The target is the abasic site processing protein from Comamonadaceae.

Target sequence: MNIQYLTSYDAPVCSNYVPVTDGDTLLAFFGVQRDFSGEAPPEAYPTDLAPFIRLVNGQRTADAGRFGLLPPWRREVRYGTHTYNARSETVHSLPSYKESWRYGLRCVIPAKAVYEPRYNDDGSNERWRIEKEDGTPFGVAGVYTEWVENGEEKFSFSMLTVNCDEHAFYSQFHAPGKEKRMPVFLDPEDYDTWMSCPVREAAGFFQQWPGPFNAFAEPRTPRVPKVPKAPQAPKADAVTKPPKPTPAPKPPPPPPAQGDLF

Starting nanobody binder, numbered sequentially: QVQLQESGGGLVQAGGSLRLSCAASAAFFSKAYMGWYRQAPGKERAAAAAAGPDGDTIAADSVKGRFTISRDNAKNTVYLQMNSLKPEDTAVYYCAAFDFTSPRGMYWGQGTQVTVSS

Modelled complex:
């Protein structure tokens, strides 16, 4: 079975975004008291840590999770390069997502902006920044995983997407001749219901947000190859990082910090 | 308390077969993902195969068609049948379980060595 069957991965769309990392914005628009400025990059790519919000005992709780869902049978961070988006049409049935969906592991992903390619007639593309017109942040519907490893909670998440071929604004992005996809943007009054409603009702949130949007071309800052120092976001967990030359004491059963495993 | 006990590892010639077993003590076995990870020398631990609580099985592309995972819920045991073994399959194989109940624990066995000689 190939990655397409496990994920329905086509080509990267909605592959990077500007997370909400500052505590004041998270409090004002999401009702959570947490600051991620030292934990998440100013721009998140697949496999990066970024804020996501779930309900814990009915309370909104923000944590840093991997952008790219890691199911229990594929905990390798690199797997997340295929799972940062989940198609709403198949989230309930695809092996990467079906348990997160079945167990109601729904989240809200706070984003100041998302990036999409807009293609020119010659096949080249420009990066476009997409925001809400009123300047407030998006809440993107997602699914997540959580687990405990070495006494630490670990999280990963995927943004849910819907078809937007007929969307008056969003259909202008992505390669010509390809299906158009957009994130499931939620209205703020729906955040708690999205995260808490019965699973059979959750599909009712799979809608095209109508806008209004603000968008403009915003080229990437060119990546000059530098000696790897992390003056930027913590990309140290990128799958391209070689395995730490850890002395290979036998990988133990998780050590005693696993009180939260049992 | 969850404990995972692997058995069945060893030395085998290329083209040969081995069957790994993992006995679990967990009361929640029927609700857990059970699987096998492997770690080859100098490499990160990687998923090899998994069996979900609903009976779905998943195998990594590198072992598809050669490895078959199965589970016996009455014995709280998962098996990995490894056929057509290659030297690249040499690794420590870890049984793993993911309990979907709170706190969604990930549990690991001690590992069993599989060595495939050419």
């Amino acid at each position: 079975m190939n990655i397409q069957y496990l994920t329905s991965y086509d080509a990267p769309v909605c592959s990077n975004y500007v997370p909400v990392t500052d505590g004041d914005t998270l409090l004002a628009f999401f009702g959570v008291q947490r600051d991620f400025s030292g934990e998440a990059p100013p721009e998140a790519y697949p496999t990066d840590l970024a804020p996501f919000i779930r309900l814990v005992n009915g309370q909104r709780t923000a944590d840093a999770g991997r952008f790219g869902l890691l199911p229990p049978w594929r905990r390798e961070v690199r797997y997340g390069t295929h799972t940062y988006n989940a198609r709403s049409e198949t989230v309930h049935s695809l092996p990467s997502y079906k348990e997160s969906w079945r167990y109601g592991l729904r989240c809200v992903i706070p984003a100041k902006a998302v990036y999409e390619p807009r293609y020119n007639d010659d096949g080249s593309n420009e990066r476009w920044r997409i925001e809400k017109e009123d300047g407030t942040p998006f809440g993107v519907a997602g699914v997540y995983t959580e687990w405990v490893e070495n006494g630490e909670e670990k999280f990963s998440f995927s943004m849910l997407t819907v078809n937007c071929d007929e969307h008056a604004f969003y259909s202008q992005f992505h390669a010509p001749g390809k299906e158009k996809r957009m994130p499931v943007f939620l209205d703020p009054e729906d955040y708690d219901t999205w995260m808490s409603c019965p699973v059979r009702e959750a599909a009712g949130f799979f809608q095209q947000w109508p806008g209004p949007f603000n968008a403009f071309a915003e080229p990437r800052t060119p990546r000059v190859p530098k000696v790897p120092k992390a003056p930027q976001a913590p990309k140290a967990d990128a799958v391209t990082k070689p395995p730490k030359p850890t002395p290979a004491p036998k990988p133990p059963p998780p050590p005693p910090a696993q009180g939260d495993l049992f | 308390q969850v404990q995972l006990q692997e058995s069945g590892g060893g030395l085998v010639q290329a083209g040969g077969s081995l069957r790994l077993s993992c006995a679990a003590s967990a009361a929640f076995f029927s609700k857990a993902y059970m699987g096998w990870y492997r770690q080859a020398p100098g490499k990160e631990r990687a998923a090899a195969a998994a069996a979900g609580p609903d009976g779905d099985t998943i195998a990594a592309d590198s072992v598809k068609g050669r490895f078959t995972i199965s589970r016996d819920n009455a014995k709280n045991t998962v098996y990995l049948q490894m056929n057509s073994l290659k030297p690249e399959d040499t690794a420590v194989y870890y049984c793993a379980a993911f309990d979907f109940t709170s706190p969604r624990g990930m549990y690991w066995g001690q590992g069993t060595q599989v060595t495939v000689s050419s």

All structures and outcomes here are computed, not measured.

## Trial 1

My budget covers only predicted gains. Does changing the binder's lysine 31 to serine and aspartates 54 and 56 to asparagine qualify?

Prediction: No; binding falls sharply, leaving no reliable pose. Asp54 paired with the target's Lys98 and Arg102, and Asp56 with Lys98. Neutral asparagines cannot form these salt bridges, which may matter more than Lys31 grazing target Tyr103.

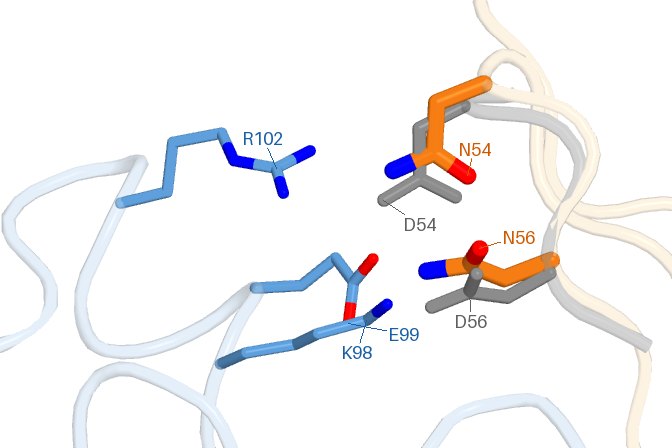
Aspartates 54 and 56 (old, gray) to asparagine (new, orange), overlaid on the earlier pose near target Lys98, Glu99 and Arg102 (blue). Throughout, dashed lines are the polar contacts of just the one model drawn; the text counts only contacts that most of the models share.

## Trial 2

How does aspartate 56 to glutamine, with arginine 104 to isoleucine, compare with the best design so far?

Prediction: It probably does far worse, with no dependable placement. Binder Arg104, in CDR3, lay against target Leu105 and formed a salt bridge with Glu146. Isoleucine cannot pair charges, and glutamine forfeits another bridge, to target Lys98.

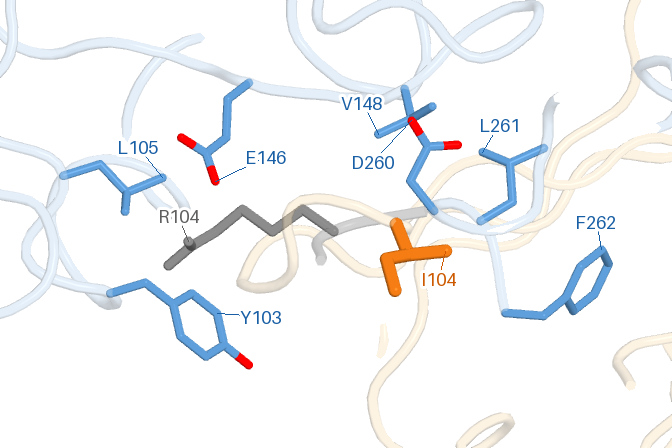
Arginine 104 to isoleucine, overlaid on the earlier pose near target Leu105 and Glu146.

## Trial 3

Should phenylalanine 100 to tryptophan and arginine 104 to tyrosine enter affinity maturation?

Prediction: No; they seem to undermine binding severely. Binder Phe100 nestled among target Pro72, Glu99 and Tyr103, where tryptophan may be too bulky. Tyrosine also lacks the charge for target Glu146.

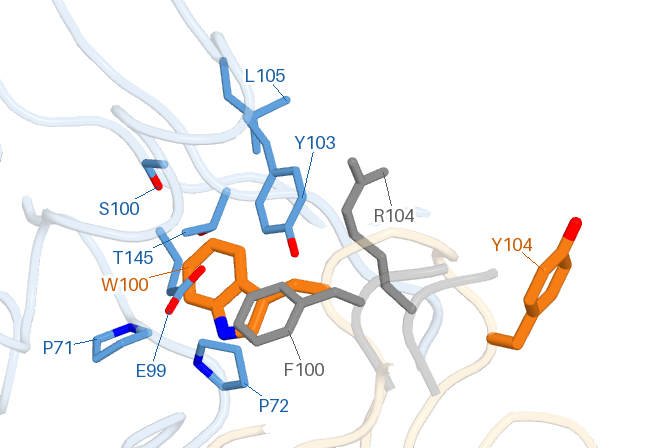
Phenylalanine 100 to tryptophan and arginine 104 to tyrosine, near target Pro72, Tyr103 and Leu105.

## Trial 4

Would you kindly say whether aspartate 56 to lysine, isoleucine 58 to tyrosine and glycine 105 to arginine improve the design?

Prediction: Yes, and all three are kept. In CDR2, Tyr58 extends isoleucine's contact with target Trp73 to Leu6 and Pro95. The binder shifts, its Arg105 reaching target Val148 and its Trp108 meeting Glu149. The added packing plausibly outweighs placing Lys56 beside the like-charged target Lys98, so the old bridge there is dispensable.

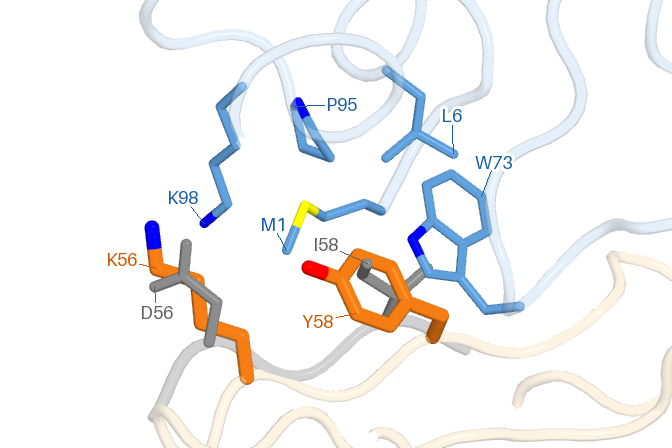
Isoleucine 58 to tyrosine and aspartate 56 to lysine, near target Trp73, Pro95 and Lys98.

## Trial 5

Is combining tyrosine 33 to histidine, tyrosine 58 to phenylalanine and methionine 106 to leucine beneficial, detrimental or neutral?

Prediction: Strongly detrimental; no convincing complex emerges. Tyr33, in CDR1, touched target Pro72 and Trp73 and hydrogen-bonded to Glu99, while binder Met106 rested on target Arg75 and Trp147. Shorter histidine, branched leucine or the hydroxyl lost at 58 could each be responsible.

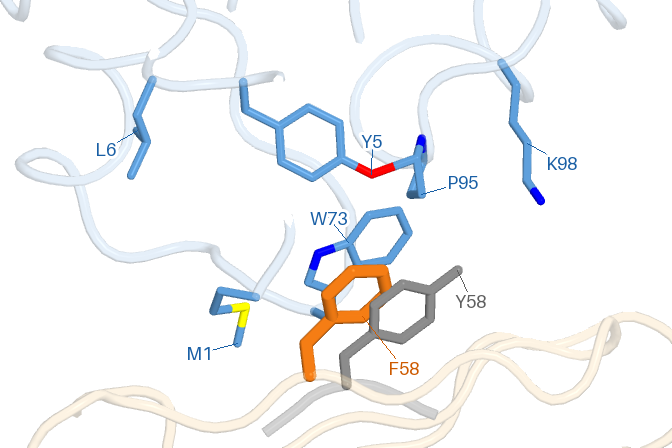
Tyrosine 58 to phenylalanine, near target Leu6, Trp73 and Pro95.

## Trial 6

In your opinion, do phenylalanine 98 to tryptophan, threonine 101 to serine and arginine 105 to tyrosine push affinity up or down?

Prediction: Far down, without a trustworthy pose. Binder Phe98 contacted target Pro72 and Trp147, Arg105 met target Val148, and Thr101 brushed target Tyr103. The bulkier rings may crowd this surface.

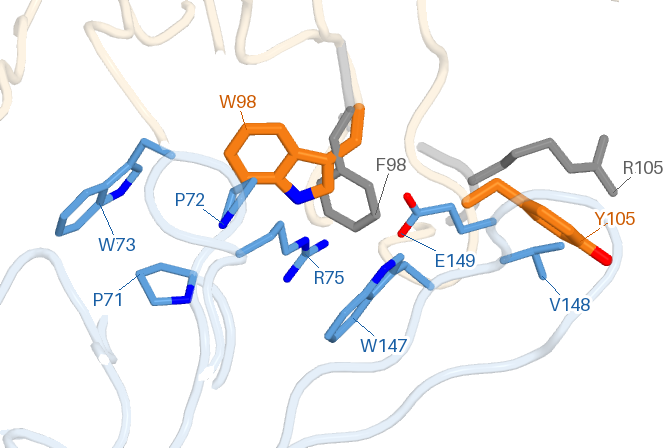
Phenylalanine 98 to tryptophan and arginine 105 to tyrosine, overlaid on the earlier pose near target Pro72, Trp147 and Val148.

## Trial 7

I can fund only expected improvements. Does tyrosine 58 to valine, with arginine 104 to asparagine, qualify?

Prediction: No; binding drops steeply. Valine is probably too short to span target Leu6, Trp73 and Pro95, and asparagine cannot make arginine's salt bridge with target Glu146.

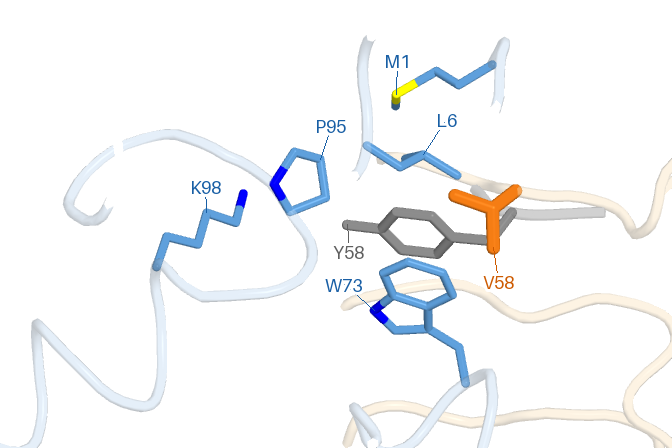
Tyrosine 58 to valine, overlaid on the earlier pose near target Leu6, Trp73 and Pro95.

## Trial 8

How does aspartate 54 to asparagine, with arginine 105 to lysine, compare with the best design so far?

Prediction: It probably falls far short, and its placement is uncertain. Both replacements are conservative, but asparagine gives up the binder's remaining bridge to target Lys98, and lysine offers target Val148 no flat guanidinium group. Either could matter.

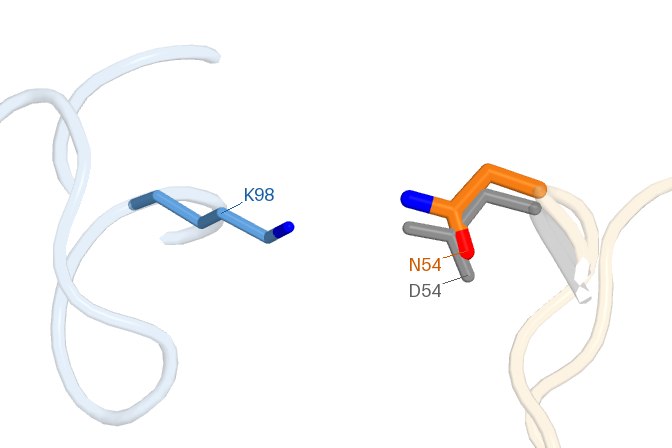
Aspartate 54 to asparagine, beside target Lys98.

## Trial 9

Do tyrosine 58 to proline and phenylalanine 98 to leucine belong in affinity maturation?

Prediction: No; binding seems greatly weakened. The binder loses aromatic rings that lay against target Trp73 and Trp147, respectively. Proline may also distort CDR2.

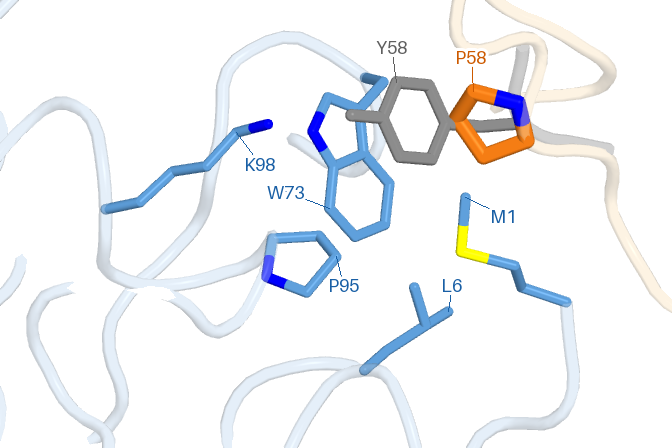
Tyrosine 58 to proline, overlaid on the earlier pose near target Trp73 and Pro95.

## Trial 10

Could you tell me whether tyrosine 33 to lysine, with arginine 104 to tyrosine, is an improvement?

Prediction: No, a large step backward, with no credible pose. Lysine might pair with target Glu99 but lacks a ring to cover Pro72 and Trp73. The bridge to target Glu146 is sacrificed too.

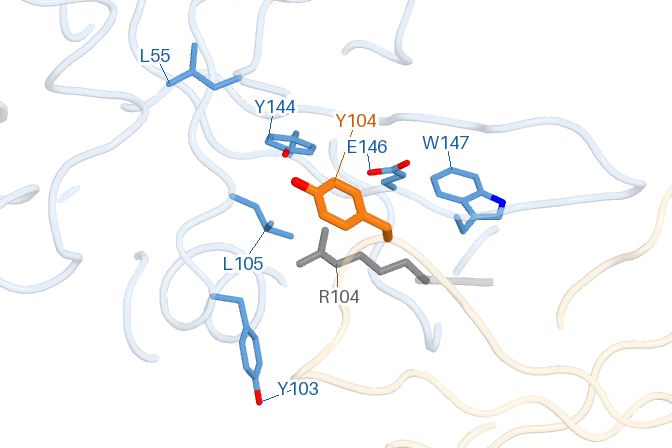
Arginine 104 to tyrosine, near target Leu105 and Glu146.

## Trial 11

Which label fits phenylalanine 98 to alanine with phenylalanine 100 to tyrosine: beneficial, detrimental or neutral?

Prediction: Beneficial, and both carry forward. Binder Ala98 retains target Pro72 but loses Trp147, while Tyr100 retains target Pro72, Glu99 and Tyr103 but loses Leu105. The binder moves, gaining packing on target Glu76 and Glu149 but losing hydrogen bonds from its framework Tyr37. These contacts do not readily explain the gain.

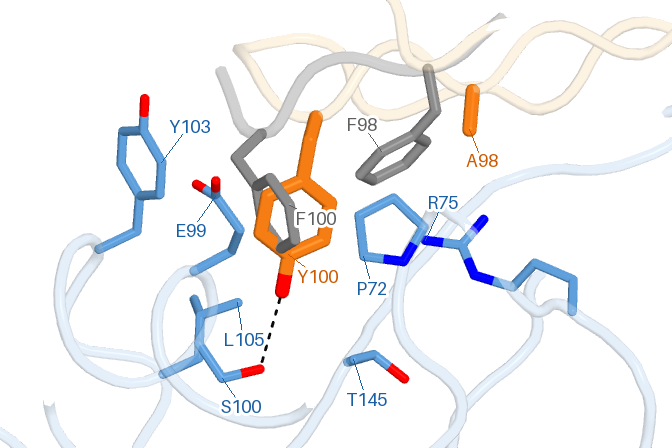
Phenylalanine 100 to tyrosine and phenylalanine 98 to alanine, near target Pro72, Glu99 and Tyr103.

## Trial 12

Which way do you think changing tyrosines 33 and 100 to phenylalanine moves affinity?

Prediction: Sharply down, with no settled pose. Only two hydroxyls disappear. The one on binder Tyr33 hydrogen-bonded to target Glu99, making it a likely suspect, though reversing the recent replacement at 100 may contribute.

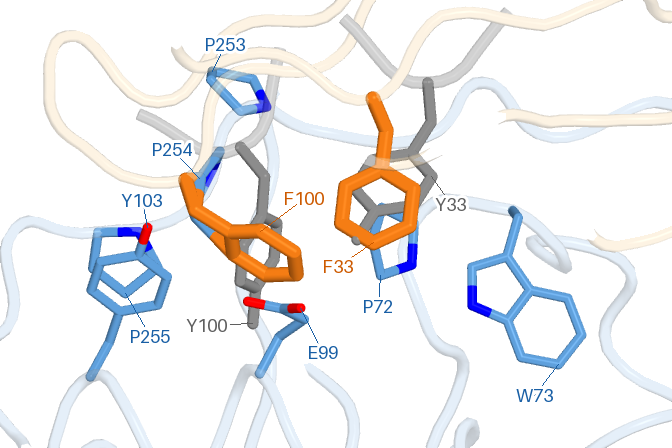
Tyrosines 100 and 33 to phenylalanine, near target Pro72, Trp73 and Glu99.

## Trial 13

With money only for predicted gains, should I order tyrosine 58 to valine plus methionine 106 to alanine?

Prediction: No; binding plunges. These small side chains probably leave gaps where Tyr58 covered target Leu6, Trp73 and Pro95, and Met106 covered target Arg75, Trp147 and Glu149.

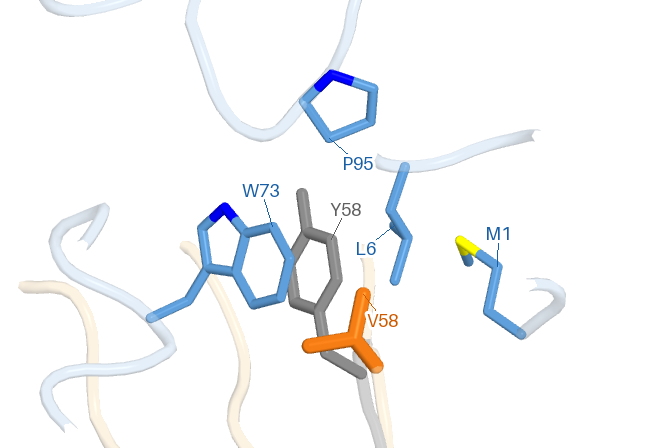
Tyrosine 58 to valine, overlaid on the earlier pose near target Leu6, Trp73 and Pro95.

## Trial 14

How does alanine 98 to tyrosine, with serine 102 to glycine, compare with the best design so far?

Prediction: It probably does better, and both replacements stay. Binder Tyr98 keeps target Pro72, regains Trp147 and hydrogen-bonds to the Glu146 backbone, which phenylalanine could not do. As the pose shifts, framework Tyr37 recovers its bonds to the target's Pro72 and Arg74 backbone, and framework Arg45 pairs with target Glu149. Binder position 102 makes no lasting contact before or after, though glycine may help the loop bend.

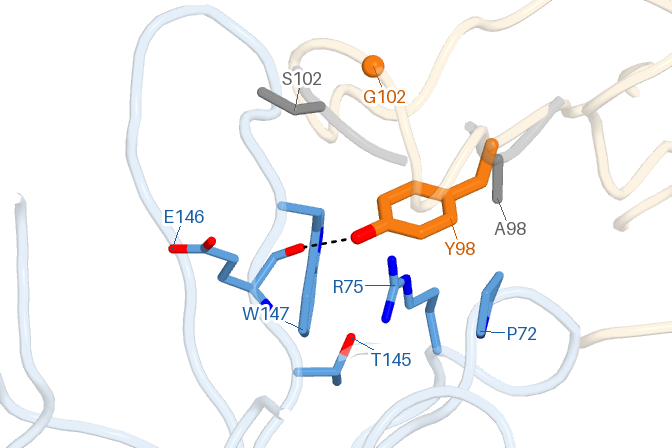
Alanine 98 to tyrosine and serine 102 to glycine, with the old binder overlaid on the new pose near target Pro72, Glu146 and Trp147.

## Trial 15

Should alanine 59 to leucine and tyrosine 98 to threonine go into affinity maturation?

Prediction: No; they seem to weaken binding. Binder Thr98 reaches only target Pro72, losing Trp147 and the Glu146 bond, and Leu59 loses alanine's faint touch on target Phe262. The pose moves, undoing the framework bonds just gained, which suggests that Tyr98 supports that arrangement.

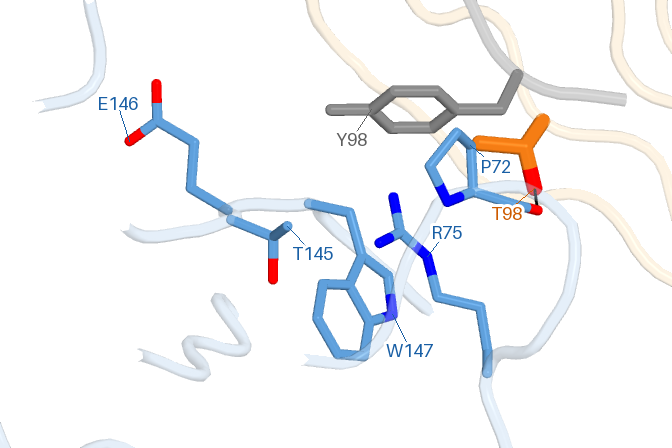
Tyrosine 98 to threonine, near target Pro72, Glu146 and Trp147.

## Trial 16

Would you please say whether tyrosine 58 to arginine, with arginine 104 to tyrosine, improves the design?

Prediction: No, it is a major step backward. Binder Arg58 preserves the contacts with target Trp73, Pro95 and Phe262. Tyr104 still touches target Glu146 but loses the salt bridge and Leu105, and binder residues 104 and 106 both lose their backbone hydrogen bonds to target Val148. Position 104 is therefore the likelier cause.

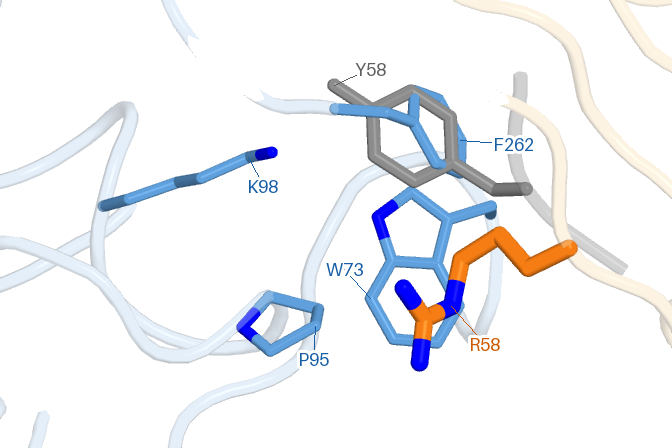
Tyrosine 58 to arginine, near target Trp73, Pro95 and Phe262.

## What the predictions favor

The best design comes from trial 14 and is predicted to bind far better than the start, with a confidently modelled interface. It carries Lys56, Tyr58, Tyr98, Tyr100, Gly102 and Arg105.

Final sequence: QVQLQESGGGLVQAGGSLRLSCAASAAFFSKAYMGWYRQAPGKERAAAAAAGPDGKTYAADSVKGRFTISRDNAKNTVYLQMNSLKPEDTAVYYCAAYDYTGPRRMYWGQGTQVTVSS

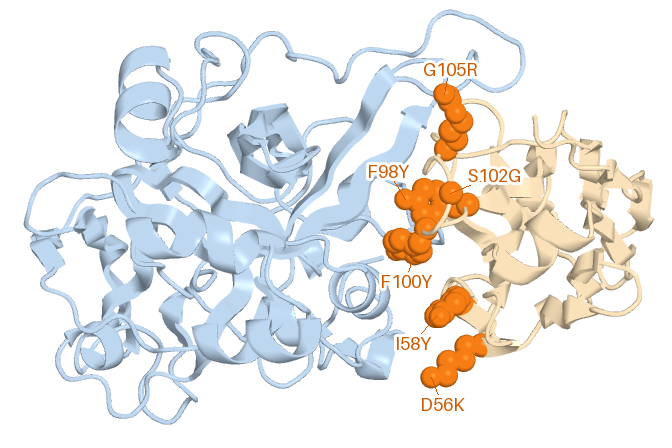
The final complex, with the target pale blue, the binder pale orange and changed side chains as orange spheres.

Replacements always came in groups, so single-position preferences are inferences. The predictions favor tyrosines at binder positions 33, 58, 98 and 100, covering the target's Pro72, Trp73, Tyr103 and Trp147, with those at 33 and 98 adding hydrogen bonds. They favor binder Asp54 opposite target Lys98, binder Arg104 opposite target Glu146, and long side chains, arginine at 105 and methionine at 106, along target Trp147 and Val148. Framework Tyr37 and Arg45 add polar anchors.

They disfavor neutralizing binder positions 54 or 104, replacing Tyr33, shortening 58 or 106, and putting tryptophan at 98 or 100.